# Reading a Nanobody Interface on Holo-[acyl-carrier-protein] Synthase

These notes follow a nanobody, a single-domain antibody, as its sequence was altered against bacterial holo-[acyl-carrier-protein] synthase, the enzyme that attaches the phosphopantetheine arm to acyl carrier protein. Structures and binding changes alike are a computer model's predictions; nobody measured them.

## The two sequences

Target: MIVNVGLDMIEVARIRHALEDRAIGRRFRARVYTKKEIEYCEGKQQGKYESYAGRFAVKEAVMKALGRGWGSKVSWQEIEALPSPGGKPEIYLHNKTSAFARQLGIKHWSLSITHTESYAMAYVIALGD

Starting nanobody: QVQLQESGGGLVQPGGSLRLSCAASGDISDIITVGWYRQAPGHQRELVAVKASNGGPKYTESVKGRFTISRDNARKMVYLQMNSLKPEDTAVYYCNAYKVDFSRSGPSLYDYWGQGTQVTVSS

Backbone model:
Amino acid sequence: MIVNVGLDMIEVARIRHALEDRAIGRRFRARVYTKKEIEYCEGKQQGKYESYAGRFAVKEAVMKALGRGWGSKVSWQEIEALPSPGGKPEIYLHNKTSAFARQLGIKHWSLSITHTESYAMAYVIALGD
Amino acid sequence: QVQLQESGGGLVQPGGSLRLSCAASGDISDIITVGWYRQAPGHQRELVAVKASNGGPKYTESVKGRFTISRDNARKMVYLQMNSLKPEDTAVYYCNAYKVDFSRSGPSLYDYWGQGTQVTVSS
Repeated sequence: MIVNVGLDMIEVARIRHALEDRAIGRRFRARVYTKKEIEYCEGKQQGKYESYAGRFAVKEAVMKALGRGWGSKVSWQEIEALPSPGGKPEIYLHNKTSAFARQLGIKHWSLSITHTESYAMAYVIALGD
Repeated sequence: QVQLQESGGGLVQPGGSLRLSCAASGDISDIITVGWYRQAPGHQRELVAVKASNGGPKYTESVKGRFTISRDNARKMVYLQMNSLKPEDTAVYYCNAYKVDFSRSGPSLYDYWGQGTQVTVSS
């Protein structure tokens, strides 16, 4: 059963500029991304900023799918997008964000990420039983 | 919470020059980029010039070598020097600031826009 859906698109350059800013970038990176996400993105030879932008779009899309009323119940770092062993990106929710999703009847997530050099887009489907 | 006000637009003949100014006020902390956009009647708003805190400015191809963006942090001003103006440059020009807001639930990314200033290059 589909509980809700979320979609987000972001310019890669906006994420690049935020991450590269000397006064802002370290704090932006630390507040948005998990250590595992940072490790994954920084390990890429090509498409580092596309990968960061994709994960940003996933987090935004998940927040949209959680709808109104999430307030302080959801955190950016508690929404994690990492490759599965097969290489397909998957969503992992943690802590309060996971608990809030369960309250809404959400059991599983389906995720698609795509990007060009200019844009990243994420589409998520929140699924219940 | 960022307020932007453009000035310096007007009517100019082809080959002429104008300098646009953008005064920024309010909470100008955590601005990632400043820029200029333009919109001609019947067209989408398009990027003209952008300047990040690190690195040189970037321009759309049609204005390279003719337009120069600059920033005066002490005066909280952004400028666009426009030289060798062409009728195709006729548009409303908008100042833009792109900012991170680190409040509450995590970072938000916001664009702030001025009201625009008209530039008309008459043949």

Residues are numbered sequentially along each chain, not by an antibody scheme.

## The site

The target offered a mostly helical surface. Its greasy part included I24, F28, V32, F56 and W76. Around this lay the basic residues R14, R22, R27 and R31, with the acids E20 and D21 at one side and a loop, S72 to S75, at another. H17 and A18 completed the helical face.

The nanobody met this surface with its three variable loops. In the starting model, CDR1 and CDR2 covered H17 and its neighbors, while the long CDR3 supplied V100, F102, P107 and L109 to the greasy part and D111 to R14. This design was the first incumbent, and each round altered two residues of whichever design was then the incumbent.

## The H17 face and the greasy patch

Round 1 combined T33H in CDR1 with P107V in CDR3. The pair ranked higher than the incumbent and replaced it. T33 had rested against the target's H17; H33 kept that contact and added a hydrogen bond. V107 held P107's contacts with the target's F28, R31, V32 and W76, and also reached F56. A plausible reason is that valine's greasy side chain suited this patch, but the round cannot separate the two mutations.

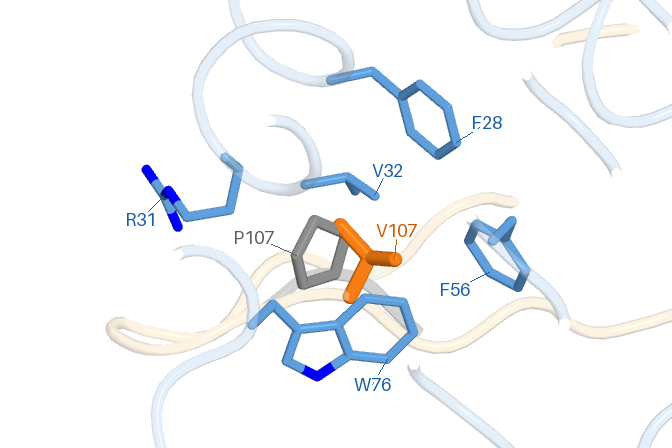
Close-up of P107V, with the old side chain in gray, the new one in orange and the target's F28, R31, V32, F56 and W76 in blue. The close-ups each come from a single predicted structure, whose polar contacts are dashed; the text follows the consensus of the predictions, so the two can differ.

Round 2 brought F102S and S105E, both in CDR3. Computed binding went down by a large margin, so the incumbent stayed. F102 had lain across the target's I24, R27, F28 and R31, whereas S102 only grazed R27 and R31. At 105, the serine's contact with the target's S75 and its backbone pairing with W76 both disappeared. New contacts from Y37 and N96 to the target's E11 and R14 did not make up the difference. The likeliest reason is the loss of a large aromatic side chain from a greasy surface.

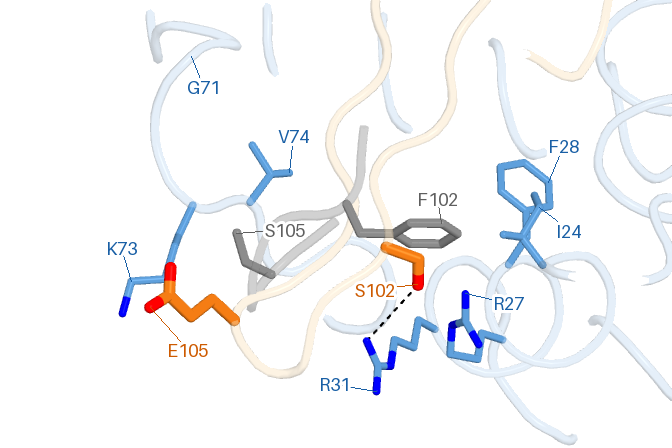
Close-up of F102S and S105E with the target's I24, R27, F28, R31, G71, K73 and V74.

Round 3 tested D30Y in CDR1 and R104A in CDR3. Predicted binding was essentially unchanged, and the incumbent was kept. D30 had touched the target's I24 and formed a salt bridge with R27; Y30 still touched I24 and replaced the salt bridge with a hydrogen bond. Residue 104 made only slight contact with the target's R31 before and after. Perhaps tyrosine's ring and hydroxyl made up for the lost charge.

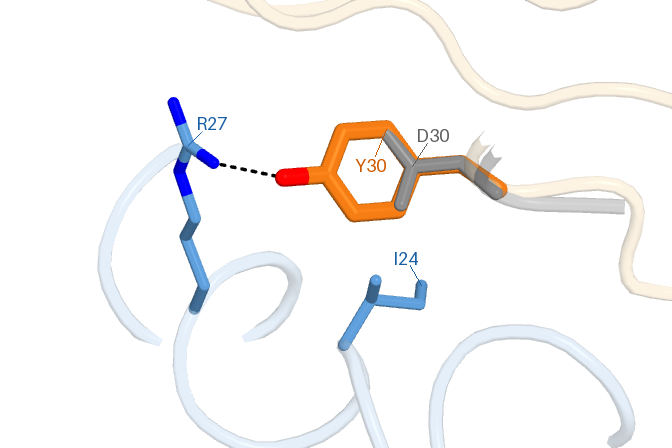
Close-up of D30Y with the target's I24 and R27.

## The R14 and R27 contacts

Round 4 joined I31T in CDR1 to D111H near the end of CDR3. This version was predicted to bind far more weakly and was set aside. D111 had formed a salt bridge with the target's R14; H111 kept a hydrogen bond and lay against the same arginine. Residue 31 sat at the edge of the interface in both models, near the target's D21. Losing the negative charge may have hurt, but these modest changes do not explain so large a drop.

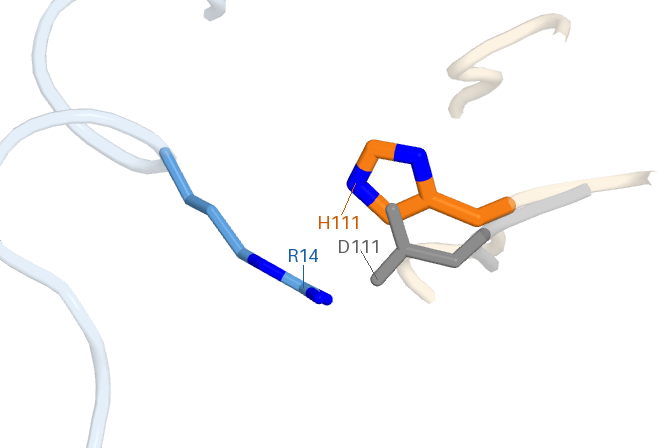
Close-up of D111H with the target's R14.

Round 5 returned to two of these positions with D30H and D111N. The result was about level with the incumbent, which remained in place. H30 kept the contact with the target's I24 but lost the salt bridge to R27, and N111 gave up the salt bridge to R14, leaving only a light touch. Two charge pairs had gone with little predicted cost, perhaps because such exposed pairs pay a price in lost water contacts. The result also cautions against blaming the fall in round 4 on the lost charge at 111.

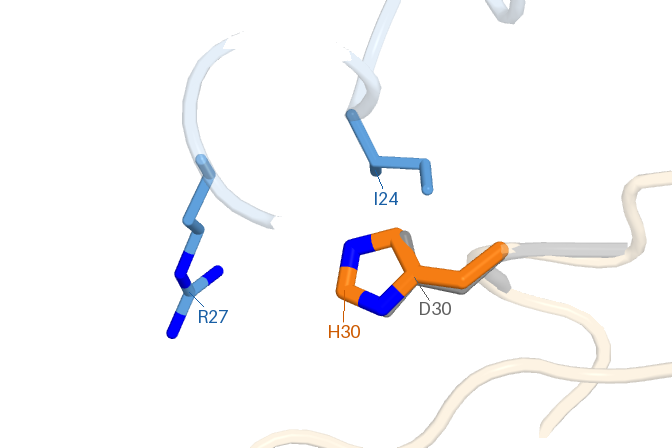
Close-up of D30H with the target's I24 and R27.

Round 6 placed F102V beside G106S in CDR3. The combination ranked lower, and the incumbent held. V102 still touched the target's I24, R27, F28 and R31, and its backbone gained a hydrogen bond to R27. S106 lost the glycine's slight contact with W76. Farther away, D30 let go of the target's I24 and R27, and S53 lost its hydrogen bond to D21. Valine's smaller, non-aromatic side chain probably covered the patch less well, though G106S may have contributed.

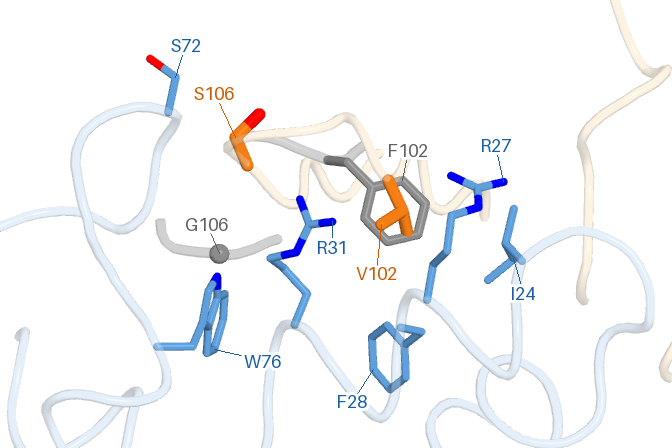
Close-up of F102V and G106S with the target's I24, R27, F28, R31, S72 and W76.

## The K73–S75 loop

Round 7 introduced Y98L and S105Y, both in CDR3. The two together were predicted to boost binding, and the design became the incumbent. L98 kept Y98's contact with the target's R14. Y105 spread over K73, V74 and S75, where S105 had reached only S75, and the backbone pairing with W76 survived. Tyrosine's greater size is a reasonable explanation, although Y98L came with it.

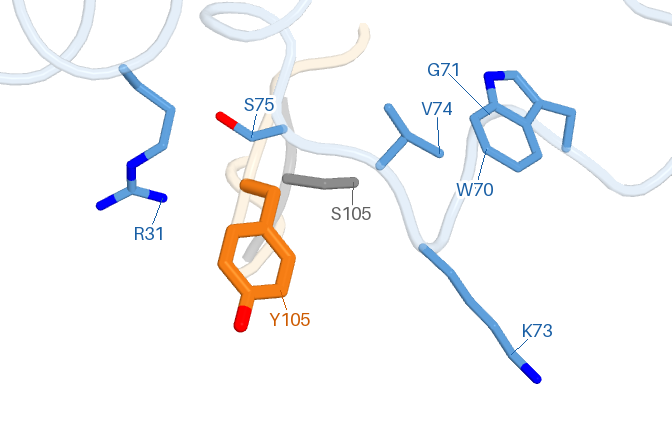
Close-up of S105Y with the target's R31, W70, G71, K73, V74 and S75.

Round 8 held H33D in CDR1 and Y105G in CDR3. Computed binding fell sharply, and the incumbent was retained. D33 kept the hydrogen bond to the target's H17 but no longer lay against it. G105 had no side chain to cover K73 and V74, and the backbone pairing with W76 was lost too. The missing bulk at 105 probably mattered, but the change at 33 cannot be ruled out.

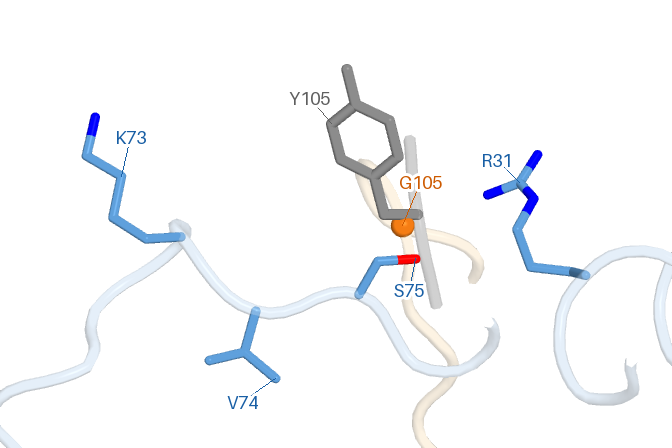
Close-up of Y105G with the target's R31, K73, V74 and S75.

Round 9 consisted of L98D and Y105P. It was predicted to diminish binding severely, so nothing was carried forward. D98 formed a salt bridge with the target's R14, but D111 lost its own salt bridge with that same arginine. P105 touched only V74 and lost the backbone pairing with W76. One charge pair had in effect been exchanged for another, while the aromatic cover at 105 was gone.

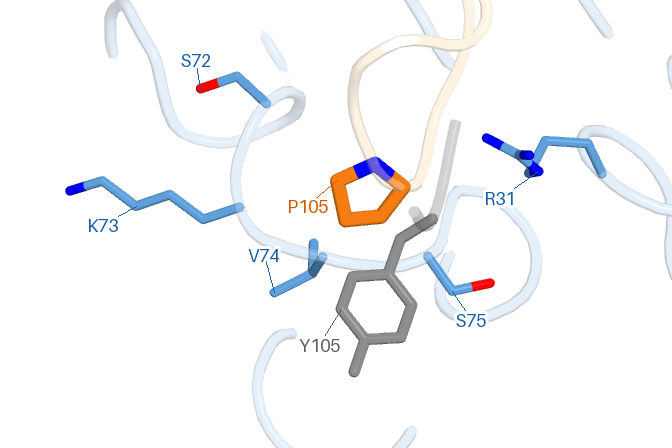
Close-up of Y105P with the target's R31, S72, K73, V74 and S75.

Round 10 put Y105L together with V107P. The model ranked the pair lower than the incumbent, which stayed. L105 moved its contact to the target's S72, giving up K73, V74, S75 and the pairing with W76. P107 still met F28, R31 and V32 but lost F56 and W76. Leucine is greasy but lacks tyrosine's ring and hydroxyl, which may be why it covered this loop less well; the share due to V107P is unknown.

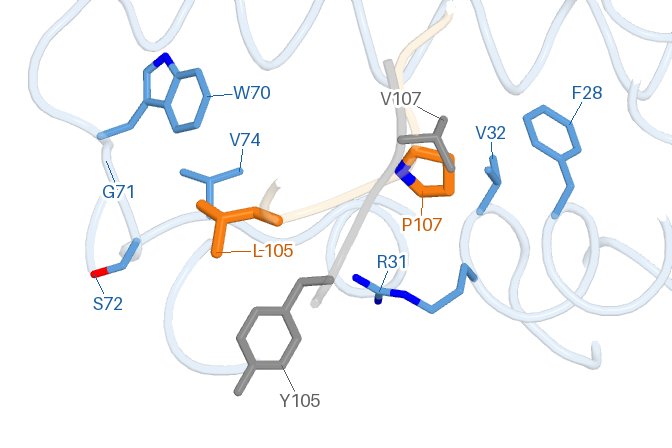
Close-up of Y105L and V107P with the target's F28, R31, V32, W70, G71, S72 and V74.

## The E20–R22 corner and the F28 patch

Round 11 moved to CDR1 and CDR2 with D30N and N54R. Together they were predicted to bind more tightly and became the new incumbent. N30 kept the target's I24 but dropped the salt bridge to R27. N54 had used its side chain to hydrogen-bond to the backbone of E20; R54 instead lay along E20 and R22. Arginine's length and its attraction to acidic E20 may have outweighed the like charge of nearby R22, though D30N could share the credit.

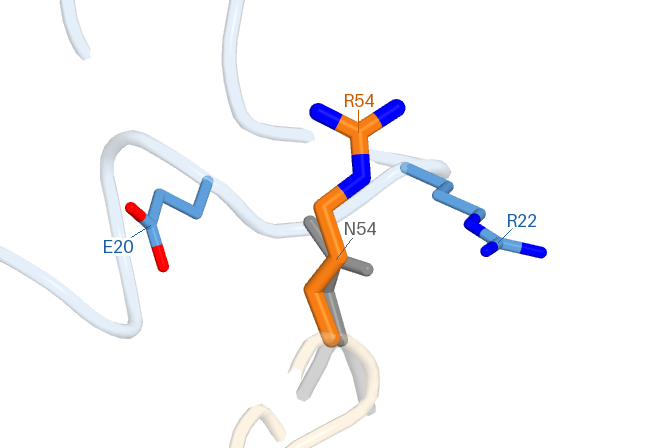
Close-up of N54R with the target's E20 and R22.

Round 12 swapped in F102L and V107I. Predicted binding dropped heavily, and the incumbent stood. L102 kept the target's I24 and R27 but lost F28 and R31. I107, though larger than valine, no longer reached F56. Y105 also lost K73 and V74. Leucine is greasy but not aromatic, which may be why it did not replace phenylalanine here.

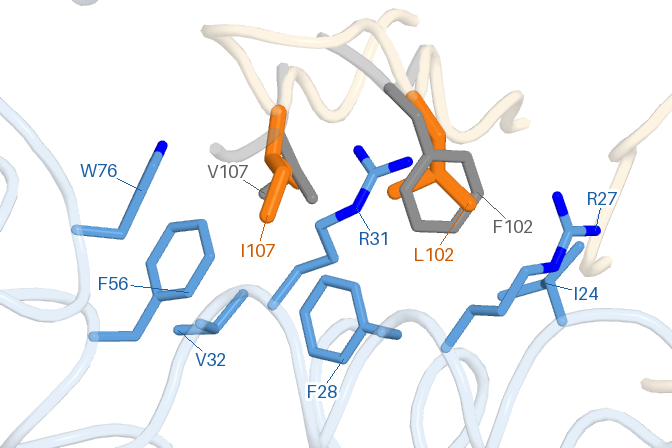
Close-up of F102L and V107I with the target's I24, R27, F28, R31, V32, F56 and W76.

Round 13 set S53L in CDR2 alongside F102Y in CDR3. The design ranked far lower and was dropped. L53 could not keep the serine's hydrogen bond to the target's D21. Y102 stayed on R27, F28 and R31, and its side chain hydrogen-bonded to the backbone of F28, but it lost I24. The added hydroxyl may have fitted poorly on a greasy surface, and the greasy L53 beside an acid may have hurt as well.

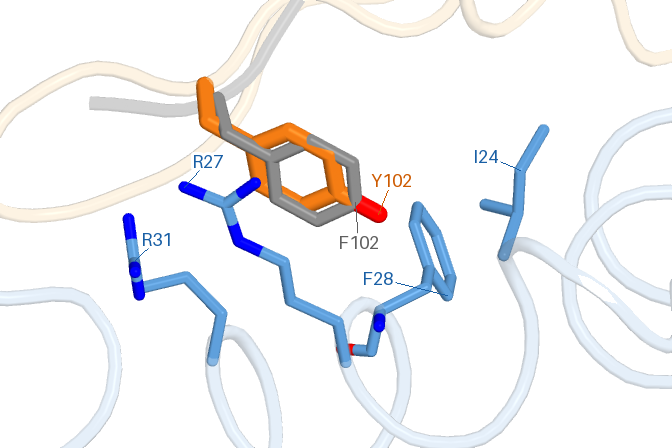
Close-up of F102Y with the target's I24, R27, F28 and R31.

Round 14 consisted of H33F and F102T. Binding was predicted to be much weaker, leaving the incumbent unchanged. The model could not place this nanobody reliably, so there were no trustworthy new contacts to compare. What was at stake was H33's hydrogen bond to the target's H17 and F102's broad contact. Threonine is small and partly polar, a doubtful substitute for phenylalanine.

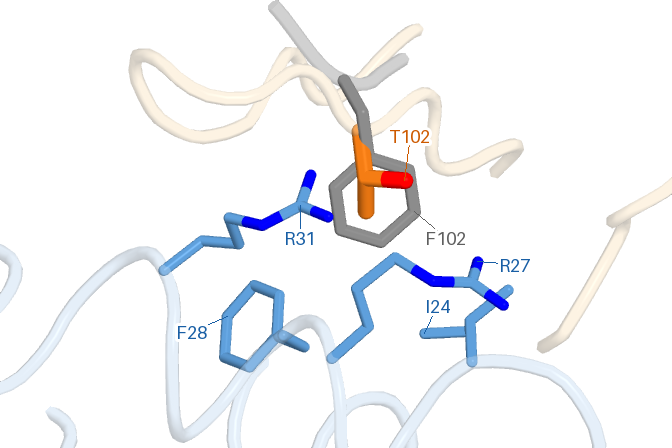
Close-up of F102T with the target's I24, R27, F28 and R31.

Round 15 tried I32H in CDR1 and F102V in CDR3. It too came out far weaker in the computation, and the incumbent was untouched. Again the predicted placement was too uncertain to read. In the incumbent, I32 had nestled against the target's H17, A18, D21 and I24. Exchanging it for a more polar histidine, while also shrinking residue 102, probably removed greasy contact at two places.

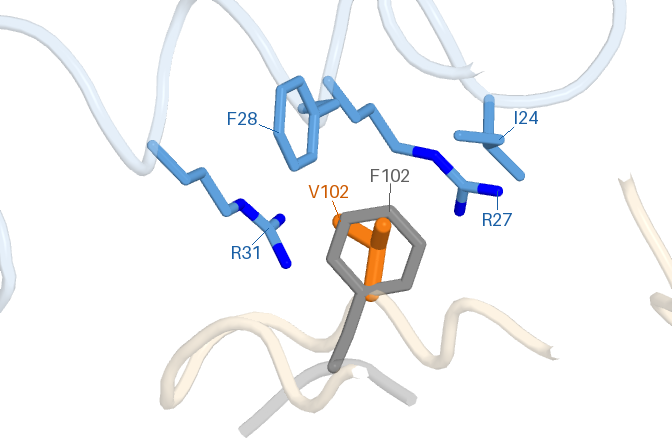
Close-up of F102V with the target's I24, R27, F28 and R31.

Round 16 altered R54H and V100P. The model expected weaker binding, and the incumbent was kept. H54 still touched the target's R22 but no longer E20. P100 kept I24 and lost F28, while H33 came away from H17. The shorter histidine may simply not have reached E20, but the proline may be equally to blame.

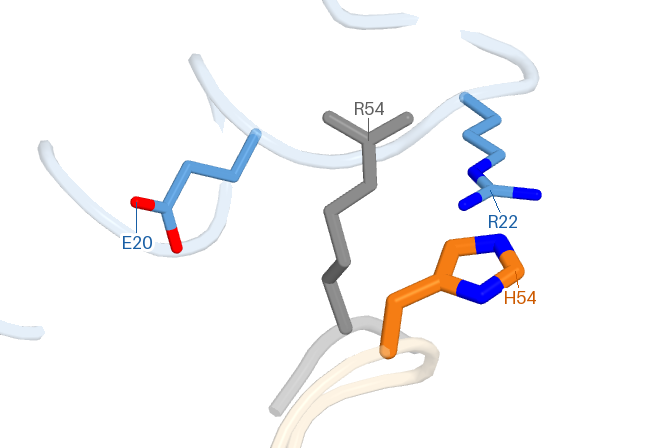
Close-up of R54H with the target's E20 and R22.

Round 17 paired V100S with R104G. Computed binding went down steeply, and the incumbent stayed. S100 made only faint contact with the target's I24 and F28. Backbone hydrogen bonds to R31 were rearranged, with 102, 104 and 106 gaining them and 103 losing its own, and Y105 lost its pairing with W76. A small polar serine was probably a poor match for greasy I24 and F28, though the glycine may also have loosened the loop.

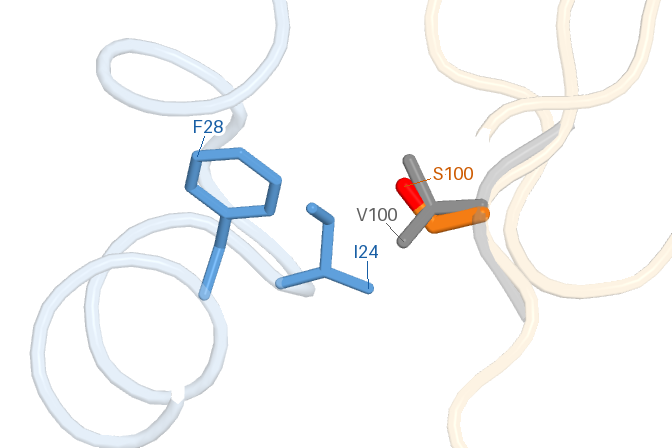
Close-up of V100S with the target's I24 and F28.

The incumbent from round 11 was therefore the overall best, predicted to bind far more tightly than the start. It carried D30N, T33H, N54R, Y98L, S105Y and P107V.

Final nanobody: QVQLQESGGGLVQPGGSLRLSCAASGDISNIIHVGWYRQAPGHQRELVAVKASRGGPKYTESVKGRFTISRDNARKMVYLQMNSLKPEDTAVYYCNALKVDFSRYGVSLYDYWGQGTQVTVSS

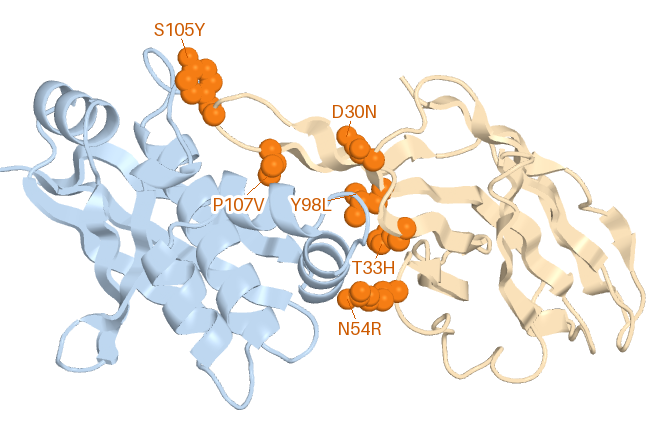
The whole final complex, with the target in pale blue, the binder in pale orange and the side chains that differ from the start as orange spheres.

## What this target wants from a binder

The predictions favored a broad aromatic residue at 102, over the target's I24, R27, F28 and R31. Serine, valine, leucine, tyrosine and threonine all ranked lower there, though always with a second mutation. Beside it, the model favored valine at 100 over proline or serine, and valine at 107 over proline or isoleucine, with the same reservation.

At 105, tyrosine was favored for covering K73 to S75; glycine, proline and leucine each accompanied a loss. In CDR1, isoleucine at 32 and histidine at 33 suited the surface around H17. In CDR2, serine at 53 kept a hydrogen bond to D21, and arginine at 54 lay along E20.

Charge was a less dependable guide. Position 30 tolerated several side chains, and losing D111's salt bridge to R14 cost little in one pairing but accompanied a large drop in another. The predictions therefore advise against trading greasy or aromatic cover for a new polar contact, and against shrinking 102 or 105. Because mutations came in pairs, testing each alone would be the natural next step.